The target is a DUF2283 domain-containing protein, with this sequence: MEGLKNLVVEDLSKLWIEYDRNTDTLYINFGEGEPDESVLIGDNVIANIREGRLISIIVTDFSRLAGL

The starting binder is a 125-residue nanobody: EVQLVESGGGLVQPGGSLRLSCAASGVISNIYAMGWFRQAPGKGREFVATHGRVGGGSRTNYADSVKGRFTISRDNAGNSVYLQMNSLRAEDTAVYYCLFLGPREGGPSGSALYWGQGTQVTVSS

Predicted starting complex, target first:
């Protein structure tokens, strides 16, 4: 994923991961706050960015990607 | 609780047009992005269009398969998103879901992607 290259995660204590089976969506959270930029990578990955830092990733259609 | 309600789907002949609407309800403090995905039988959900923040402004994106035919728009109040679908083809037949990206309501702090229930679009002679 080109949008995530060389990004820095400074505080892993805010890391949480959740899979929502009803929507087949994986949430990966690294930080807090409101994103000032949201980038769609390919057709199904959303990277949320605030002040140049990756704060979360949302993966739609996750079971298809994971071979589930 | 946040709820998304789609409308405007239906049966249309090839070459025809439909306008989908989606309204968000409930307690929504801010919406970062809205968009449309679709799902044909036996397939995963496919990206169609998004309207959302890029830096200090906004940006629309479209799947290659719909560029030039579909237009996403959002009302000024920010609680509704629309998809104008022109020059419809049989391969556009699918359930269309609206979505929005906003603050997670309840649970850990972060963002969430909220999905609607879907509206059927059928393009057939």
């Amino acid at each position: 994923m080109e949008g995530l290259k060389n990004l820095v995660v400074e505080d892993l204590s805010k890391l949480w991961i959740e899979y929502d089976r009803n929507t087949d969506t994986l949430y990966i959270n690294f930080g807090e706050g409101e994103p000032d930029e949201s980038v769609l990578i390919g057709d199904n990955v959303i990277a949320n960015i605030r002040e140049g830092r990756l704060i979360s990733i949302i993966v739609t259609d996750f079971s298809r990607l994971a071979g589930l | 609780e946040v709820q998304l309600v789609e409308s405007g789907g239906g049966l249309v002949q090839p070459g025809g047009s439909l306008r989908l609407s989606c309204a968000a309800s409930g307690v929504i403090s801010n919406i970062y992005a809205m968009g449309w995905f679709r799902q044909a039988p036996g397939k995963g959900r496919e990206f169609v269009a998004t309207h959302g923040r890029v830096g200090g402004g906004s940006r629309t994106n479209y799947a290659d398969s719909v560029k030039g035919r579909f237009t996403i728009s959002r009302d000024n109040a920010g609680n509704s998103v629309y998809l104008q679908m022109n020059s419809l083809r049989a391969e556009d037949t699918a359930v269309y879901y609206c979505l929005f990206l906003g603050p997670r309501e309840g649970g850990p702090s972060g963002s969430a992607l909220y999905w609607g229930q879907g509206t059927q679009v059928t393009v057939s002679s």

The site on the target lies mostly along strands. It combines hydrophobic side chains (Val39, Leu40, Ile46, Ile58), the aromatic Trp16 and Tyr27, polar residues such as Ser38 and Asn48, and acidic ones including Glu18, Glu34, Asp36 and Glu37. All structures and binding outcomes here are computed, not measured. Numbering is sequential along each chain, with no antibody scheme applied. Each round mutates the working design, the best so far.

Round 1 mutates binder glycine 55 to lysine in CDR2 and leucine 113 to lysine in CDR3. The starting binder has no reliable placement on the target, so neither residue has assignable contacts. Evaluated for binding, the pair draws an unfavorable prediction. The variant cannot be placed reliably either, and the two effects cannot be separated. Both mutations are dropped.

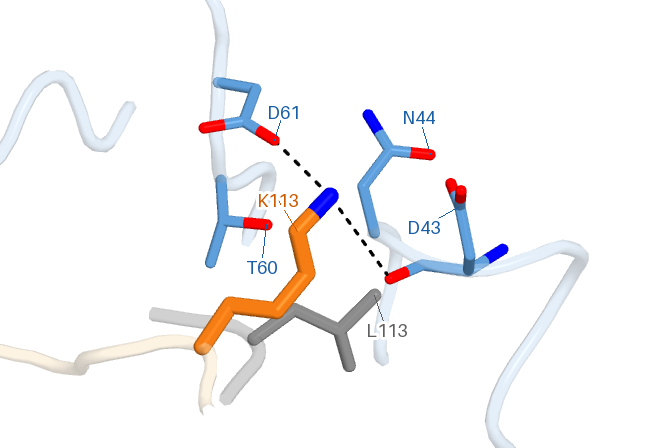
Leucine 113 (gray) to lysine (orange), with target Asp43, Asn44, Thr60 and Asp61 (blue) and the old binder laid onto the new pose. Throughout, dashed lines are the polar contacts of just the one model drawn; the discussion ignores those that don't recur across predictions.

Round 2 changes binder leucine 113 to methionine, its contacts still undefined. Introduced alone, the mutation lowers the predicted affinity. The pose remains uncertain, so no contact explains the loss, and leucine stays.

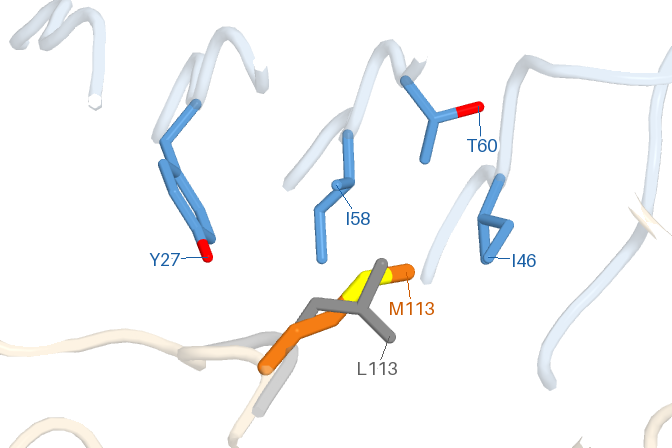
Leucine 113 to methionine, with target Tyr27, Ile46, Ile58 and Thr60.

Round 3 takes binder alanine 33 to methionine in CDR1, another position without assignable contacts. The variant is expected to surpass the working design in binding. A credible pose now appears, with Met33 resting against target Ser38, Val39 and Ile46. The longer nonpolar side chain probably reaches a surface that alanine cannot, anchoring the binder. Met33 is carried forward.

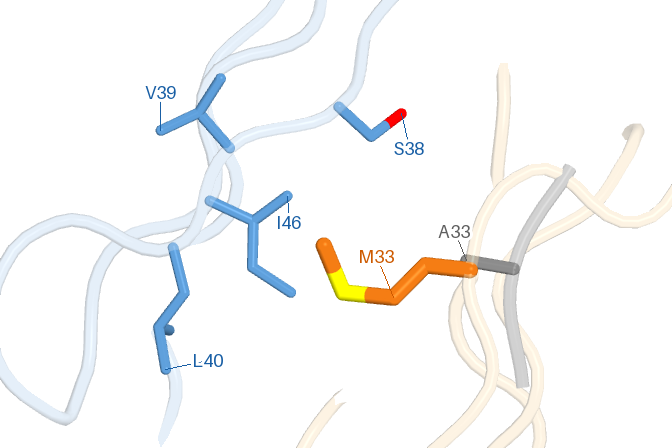
Alanine 33 to methionine, with target Ser38, Val39, Leu40 and Ile46.

Round 4 combines binder methionine 33 to alanine with serine 58 to aspartate in CDR2. Met33 lies against target Ser38, Val39 and Ile46, while binder Ser58 has no lasting contact. With both introduced, the modelled complex is far weaker, and the defined pose is gone. Removing the methionine is the likely cause, given round 3, though the aspartate may contribute. Neither is kept.

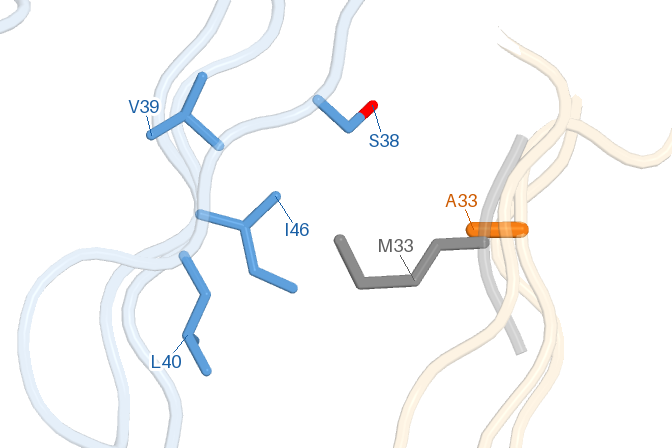
Methionine 33 to alanine, with target Ser38, Val39, Leu40 and Ile46.

Round 5 mutates binder leucine 113 to arginine. The leucine now sits against target Ile46 and Ile58, and its backbone hydrogen-bonds to target Tyr27. For this variant, the computed strength of binding shrinks sharply. The binder no longer settles in a clear position, plausibly because burying a charge against isoleucines is costly. Leucine is retained.

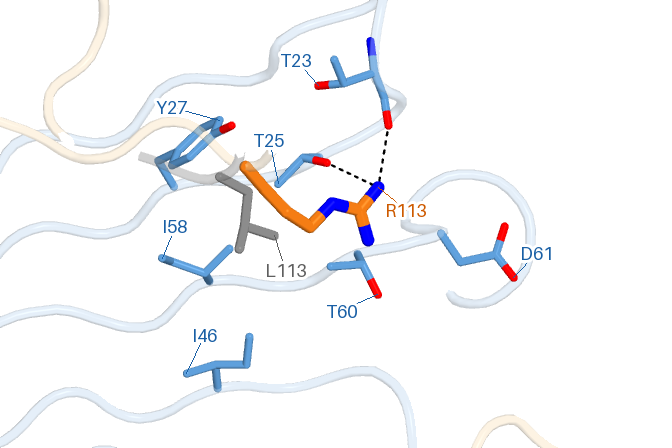
Leucine 113 to arginine, with target residues including Tyr27, Ile46, Ile58 and Asp61.

Round 6 changes binder arginine 53 to tyrosine in CDR2, where the arginine hydrogen-bonds to the backbone of target Pro35. The predicted interaction is essentially undisturbed. Tyrosine loses that bond and only grazes target Asp36, Glu37 and Ser38, which suggests that the bond is worth little in this setting. The working design keeps Arg53.

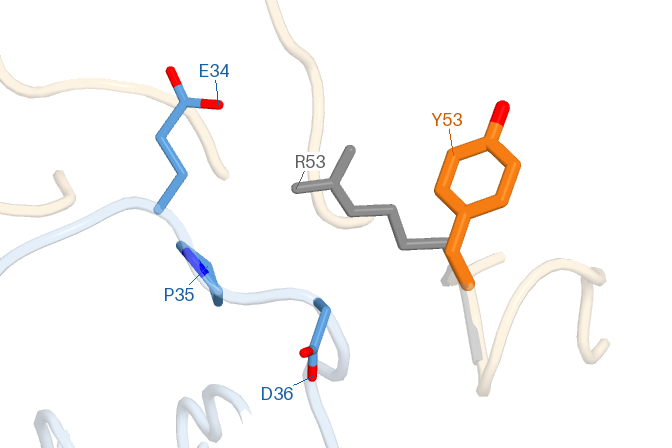
Arginine 53 to tyrosine, with target Glu34, Pro35 and Asp36.

Round 7 takes binder glycine 55 to arginine, at a position that just brushes target Asp36. The computed call on binding is favorable. Arg55 lies against Asp36, and their backbones share a hydrogen bond. Nearby, binder Arg53 gains a salt bridge with target Glu34 and also settles against Asp36. A positive side chain suits this acidic stretch, and the gain may partly reflect better seating of the whole loop. The lysine of round 1 is no fair comparison, since it came with a charge at position 113. Arg55 joins the working design.

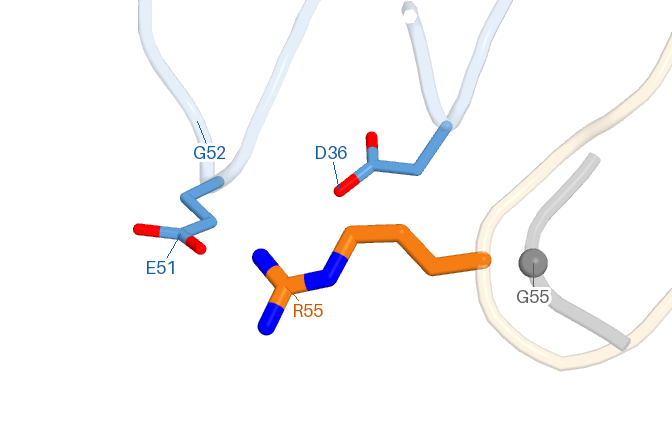
Glycine 55 to arginine, with target Asp36, Glu51 and Gly52.

Round 8 mutates binder glycine 52 to alanine in CDR2, where the glycine makes glancing contact with target Ser38. This substitution gives an improved predicted affinity. Alanine meets Ser38 just as lightly, and binder Arg104 loses its packing against target Trp16, so the contacts do not explain the gain. One possibility is that alanine restricts a flexible backbone to a useful shape. Ala52 is kept.

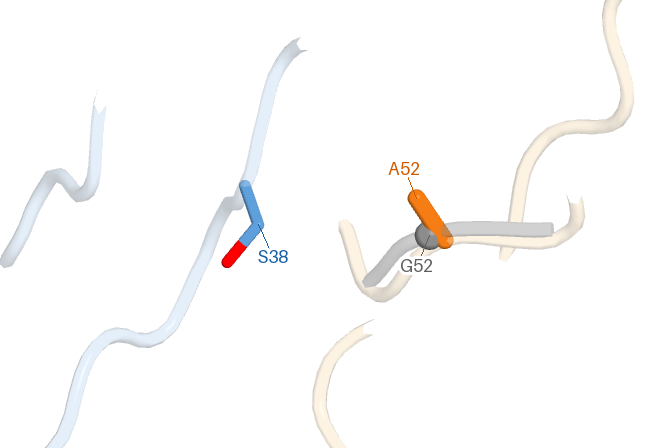
Binder glycine 52 to alanine, with target Ser38.

Round 9 pairs binder serine 109 to threonine with leucine 113 to isoleucine, both in CDR3. Ser109 skims target Trp16, while Leu113 contacts target Ile46 and Ile58 and bonds through its backbone to Tyr27. Given both mutations, the variant is expected to bind better than the working design. Thr109 still only skims Trp16, and Ile113 keeps the Tyr27 bond and the Ile58 contact but leaves Ile46. Both new side chains are beta-branched and might stiffen the loop, but the contacts show no clear cause and neither mutation can take the credit alone. Both go forward.

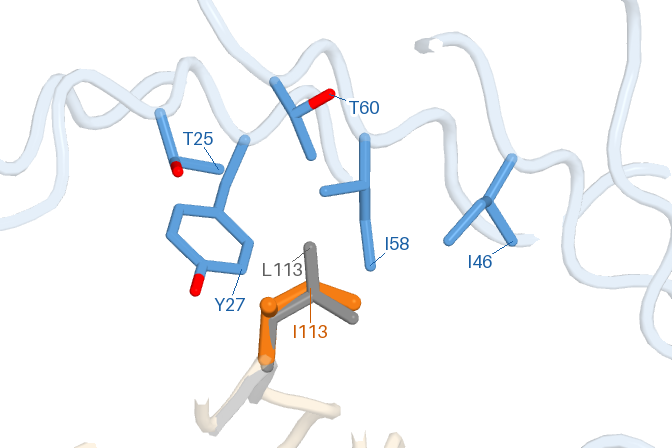
Leucine 113 to isoleucine, with target Thr25, Tyr27, Ile46, Ile58 and Thr60.

Round 10 changes binder isoleucine 113 to proline. The isoleucine leans on target Ile58, with its backbone bonded to target Tyr27. When proline is introduced, the predicted complex is much weaker. Pro113 touches target Thr25 and Ile58, but the Tyr27 bond disappears, as does a hydrogen bond from binder Ser111 to target Asn48. Proline lacks an amide hydrogen and constrains the backbone, which probably spoils this segment's hydrogen bonding. Ile113 stays.

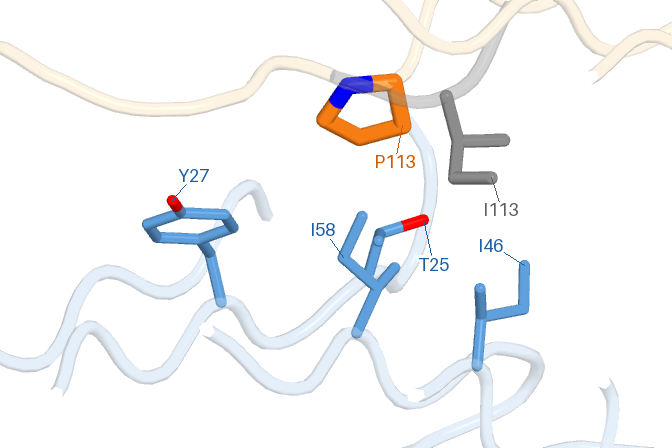
Isoleucine 113 to proline, with target Thr25, Tyr27, Ile46 and Ile58.

Round 11 takes binder threonine 50 to proline in CDR2, where the threonine scarcely reaches target Leu40. The variant's modelled binding strength falls steeply. Pro50 presses on target Ser38, while binder Met33 loses its hold on target Ser38, Val39 and Leu40. The proline likely distorts its strand and displaces the neighboring methionine. It is discarded.

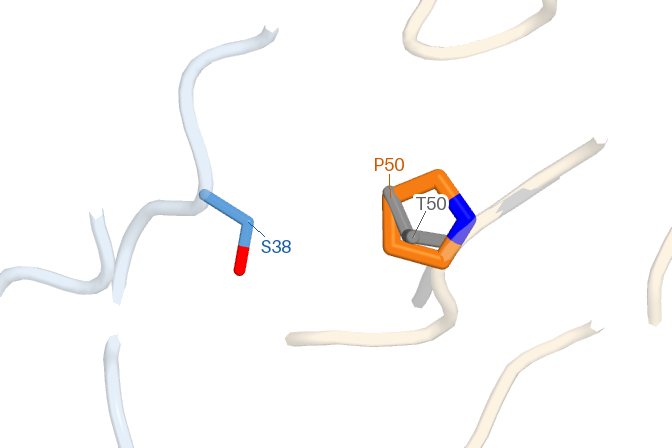
Threonine 50 to proline, with target Ser38 and the old binder laid onto the new pose.

Round 12 mutates binder glutamate 105 to proline, at a CDR3 position with no persistent target contact. The mutation leaves the computed interaction about as it was. Proline makes no lasting contact either, so this part of the loop seems to tolerate both rigidity and loss of charge. Glu105 remains.

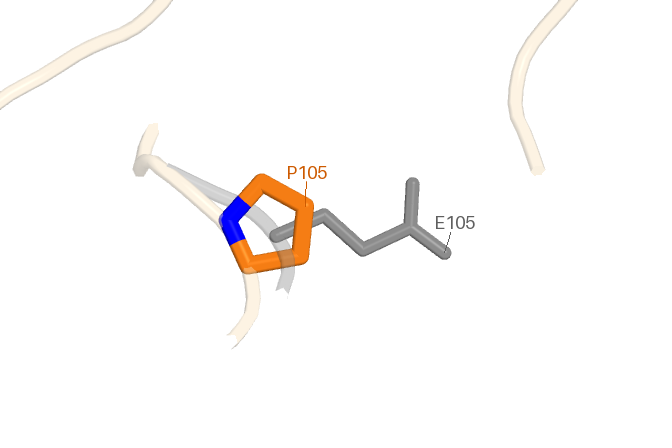
Glutamate 105 to proline, with no target residue near enough to draw.

Round 13 changes binder tyrosine 32 to lysine in CDR1. The tyrosine lies against target Glu34 and Pro35. The predicted effect on binding is strongly unfavorable, and the variant has no dependable pose. Although lysine could in principle pair with Glu34, the spot appears to need the broad packing surface of a ring more than a charge. Tyr32 is retained.

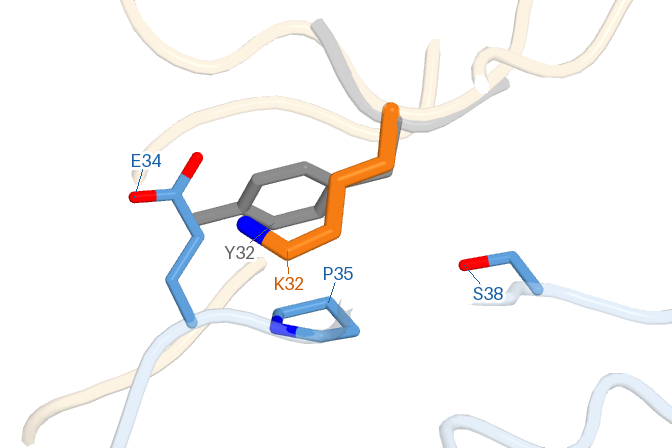
Tyrosine 32 to lysine, with target Glu34, Pro35 and Ser38 and the variant laid onto the earlier design's pose.

Round 14 takes binder arginine 53 to tyrosine in the current working design. The arginine now forms a salt bridge with target Glu34, hydrogen-bonds to the Pro35 backbone, rests on Asp36 and pairs backbone to backbone with Ser38. Introduced here, tyrosine compromises the predicted affinity. It only brushes target Asp36, Glu37 and Ser38, while binder Met33 loses its packing on target Ile46 and binder Arg55 its packing on Asp36. The mutation that is neutral in round 6 probably costs more because the arginine now does more. Arg53 stays.

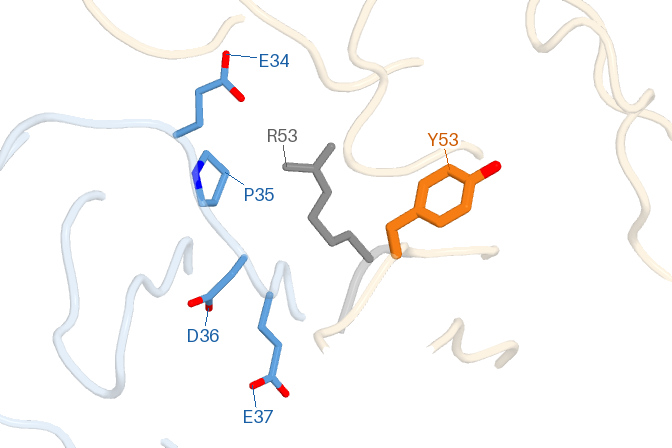
Arginine 53 to tyrosine, with target Glu34, Pro35, Asp36 and Glu37.

Round 15 mutates binder asparagine 30 to aspartate in CDR1, where the asparagine is in marginal contact with target Glu34. The variant is expected to roughly equal the working design in binding. Asp30 puts a negative charge near Glu34, but water may screen the repulsion at this rim of the interface. The mutation is not adopted.

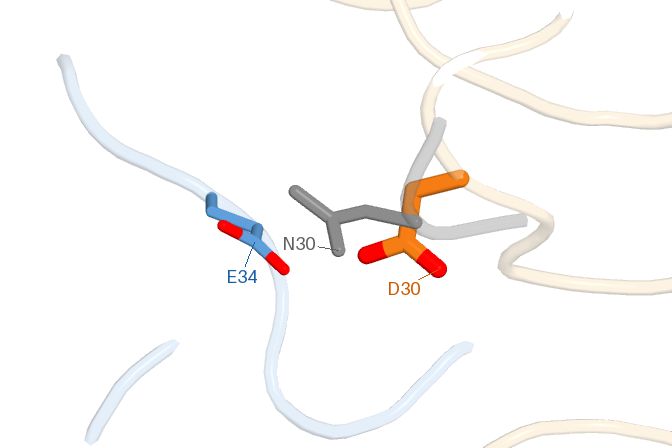
Asparagine 30 to aspartate, with target Glu34.

Round 16 changes binder threonine 109 to aspartate, at a position that lightly touches target Trp16. With aspartate in place, the modelled complex is about as tight as before. The Trp16 contact stays slight, suggesting that little depends on threonine's branched shape here. Thr109 is left in place.

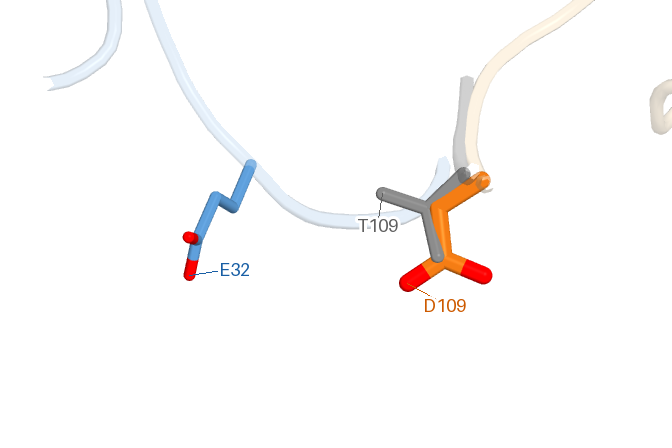
Threonine 109 to aspartate, with target Glu32.

Round 17 takes binder proline 108 to phenylalanine in CDR3, where the proline has no regular partner on the target. For this variant, the predicted strength of binding persists at about the same level. The phenyl ring finds no steady partner either, so its added hydrophobic surface apparently goes unused. Pro108 remains.

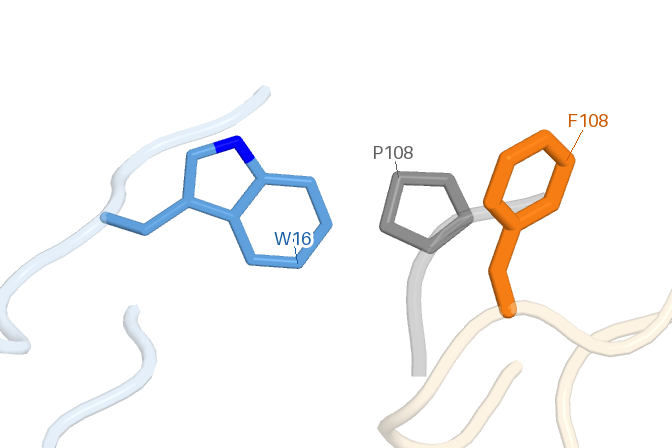
Proline 108 to phenylalanine, with target Trp16.

Round 18 mutates binder alanine 112 to proline in CDR3, where the alanine grazes target Tyr27. The mutation undermines the computed interaction. Proline still grazes Tyr27, but the adjacent binder Ser111 loses its hydrogen bond to target Asn48. As in round 10, a constrained backbone probably pulls this segment out of alignment. Ala112 is kept.

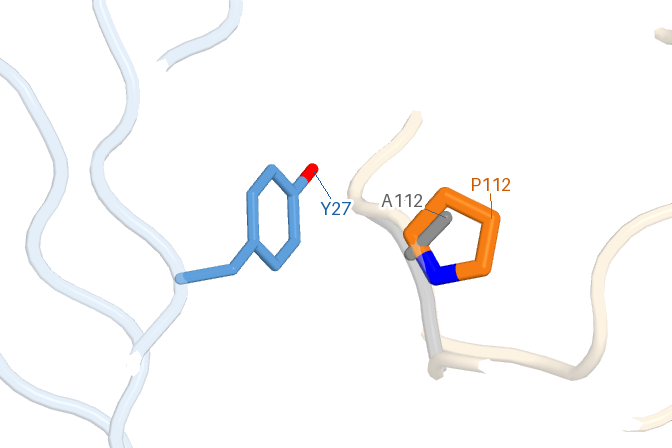
Alanine 112 to proline, with target Tyr27.

The best design overall is the one from round 9, carrying alanine 33 to methionine, glycine 52 to alanine, glycine 55 to arginine, serine 109 to threonine and leucine 113 to isoleucine. It is predicted to bind far better than the starting nanobody, with moderate confidence in the modelled interface.

Its sequence is: EVQLVESGGGLVQPGGSLRLSCAASGVISNIYMMGWFRQAPGKGREFVATHARVRGGSRTNYADSVKGRFTISRDNAGNSVYLQMNSLRAEDTAVYYCLFLGPREGGPTGSAIYWGQGTQVTVSS

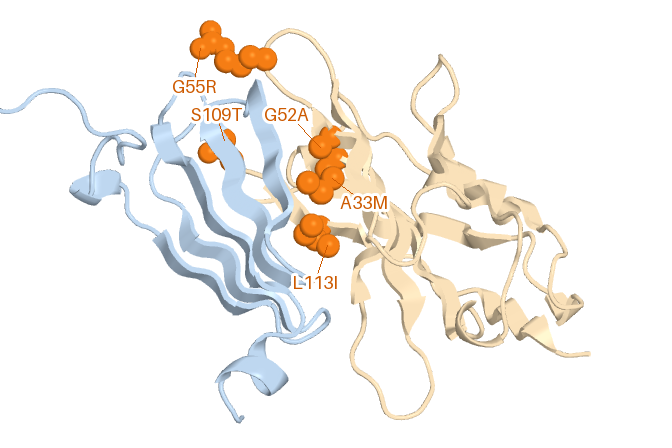
The whole final complex, with the target pale blue, the binder pale orange and the side chains that differ from the start as orange spheres.

Against this target, the predictions favor nonpolar cover for the hydrophobic strands and positive charge along the acidic stretch. Binder position 33 wants a long nonpolar side chain such as methionine, reaching target Ser38, Val39, Leu40 and Ile46. Position 32 favors tyrosine over lysine against target Glu34 and Pro35. Arginines suit positions 53 and 55, which in the final model form salt bridges with target Glu34 and Asp36, respectively, and pair with the target backbone. Beside them, alanine is preferred to glycine at 52.

In CDR3, the predictions favor a branched aliphatic residue at 113, against target Ile58, with a backbone free to bond to target Tyr27 and with binder Ser111 in reach of target Asn48. Other modelled contacts are untested by mutation: binder Arg104 forms a salt bridge with target Glu18, binder Val54 meets target Glu37, framework Phe37 and Phe47 cover target Leu40, and framework Trp115 rests on target Thr60.

The predictions argue against shortening binder Met33, putting positive charge at 32 or 113, and placing proline at 50, 112 or 113, where neighboring contacts suffer too. The substitutions tried singly at binder positions 30, 105, 108 and 109 are tolerated but offer no expected gain.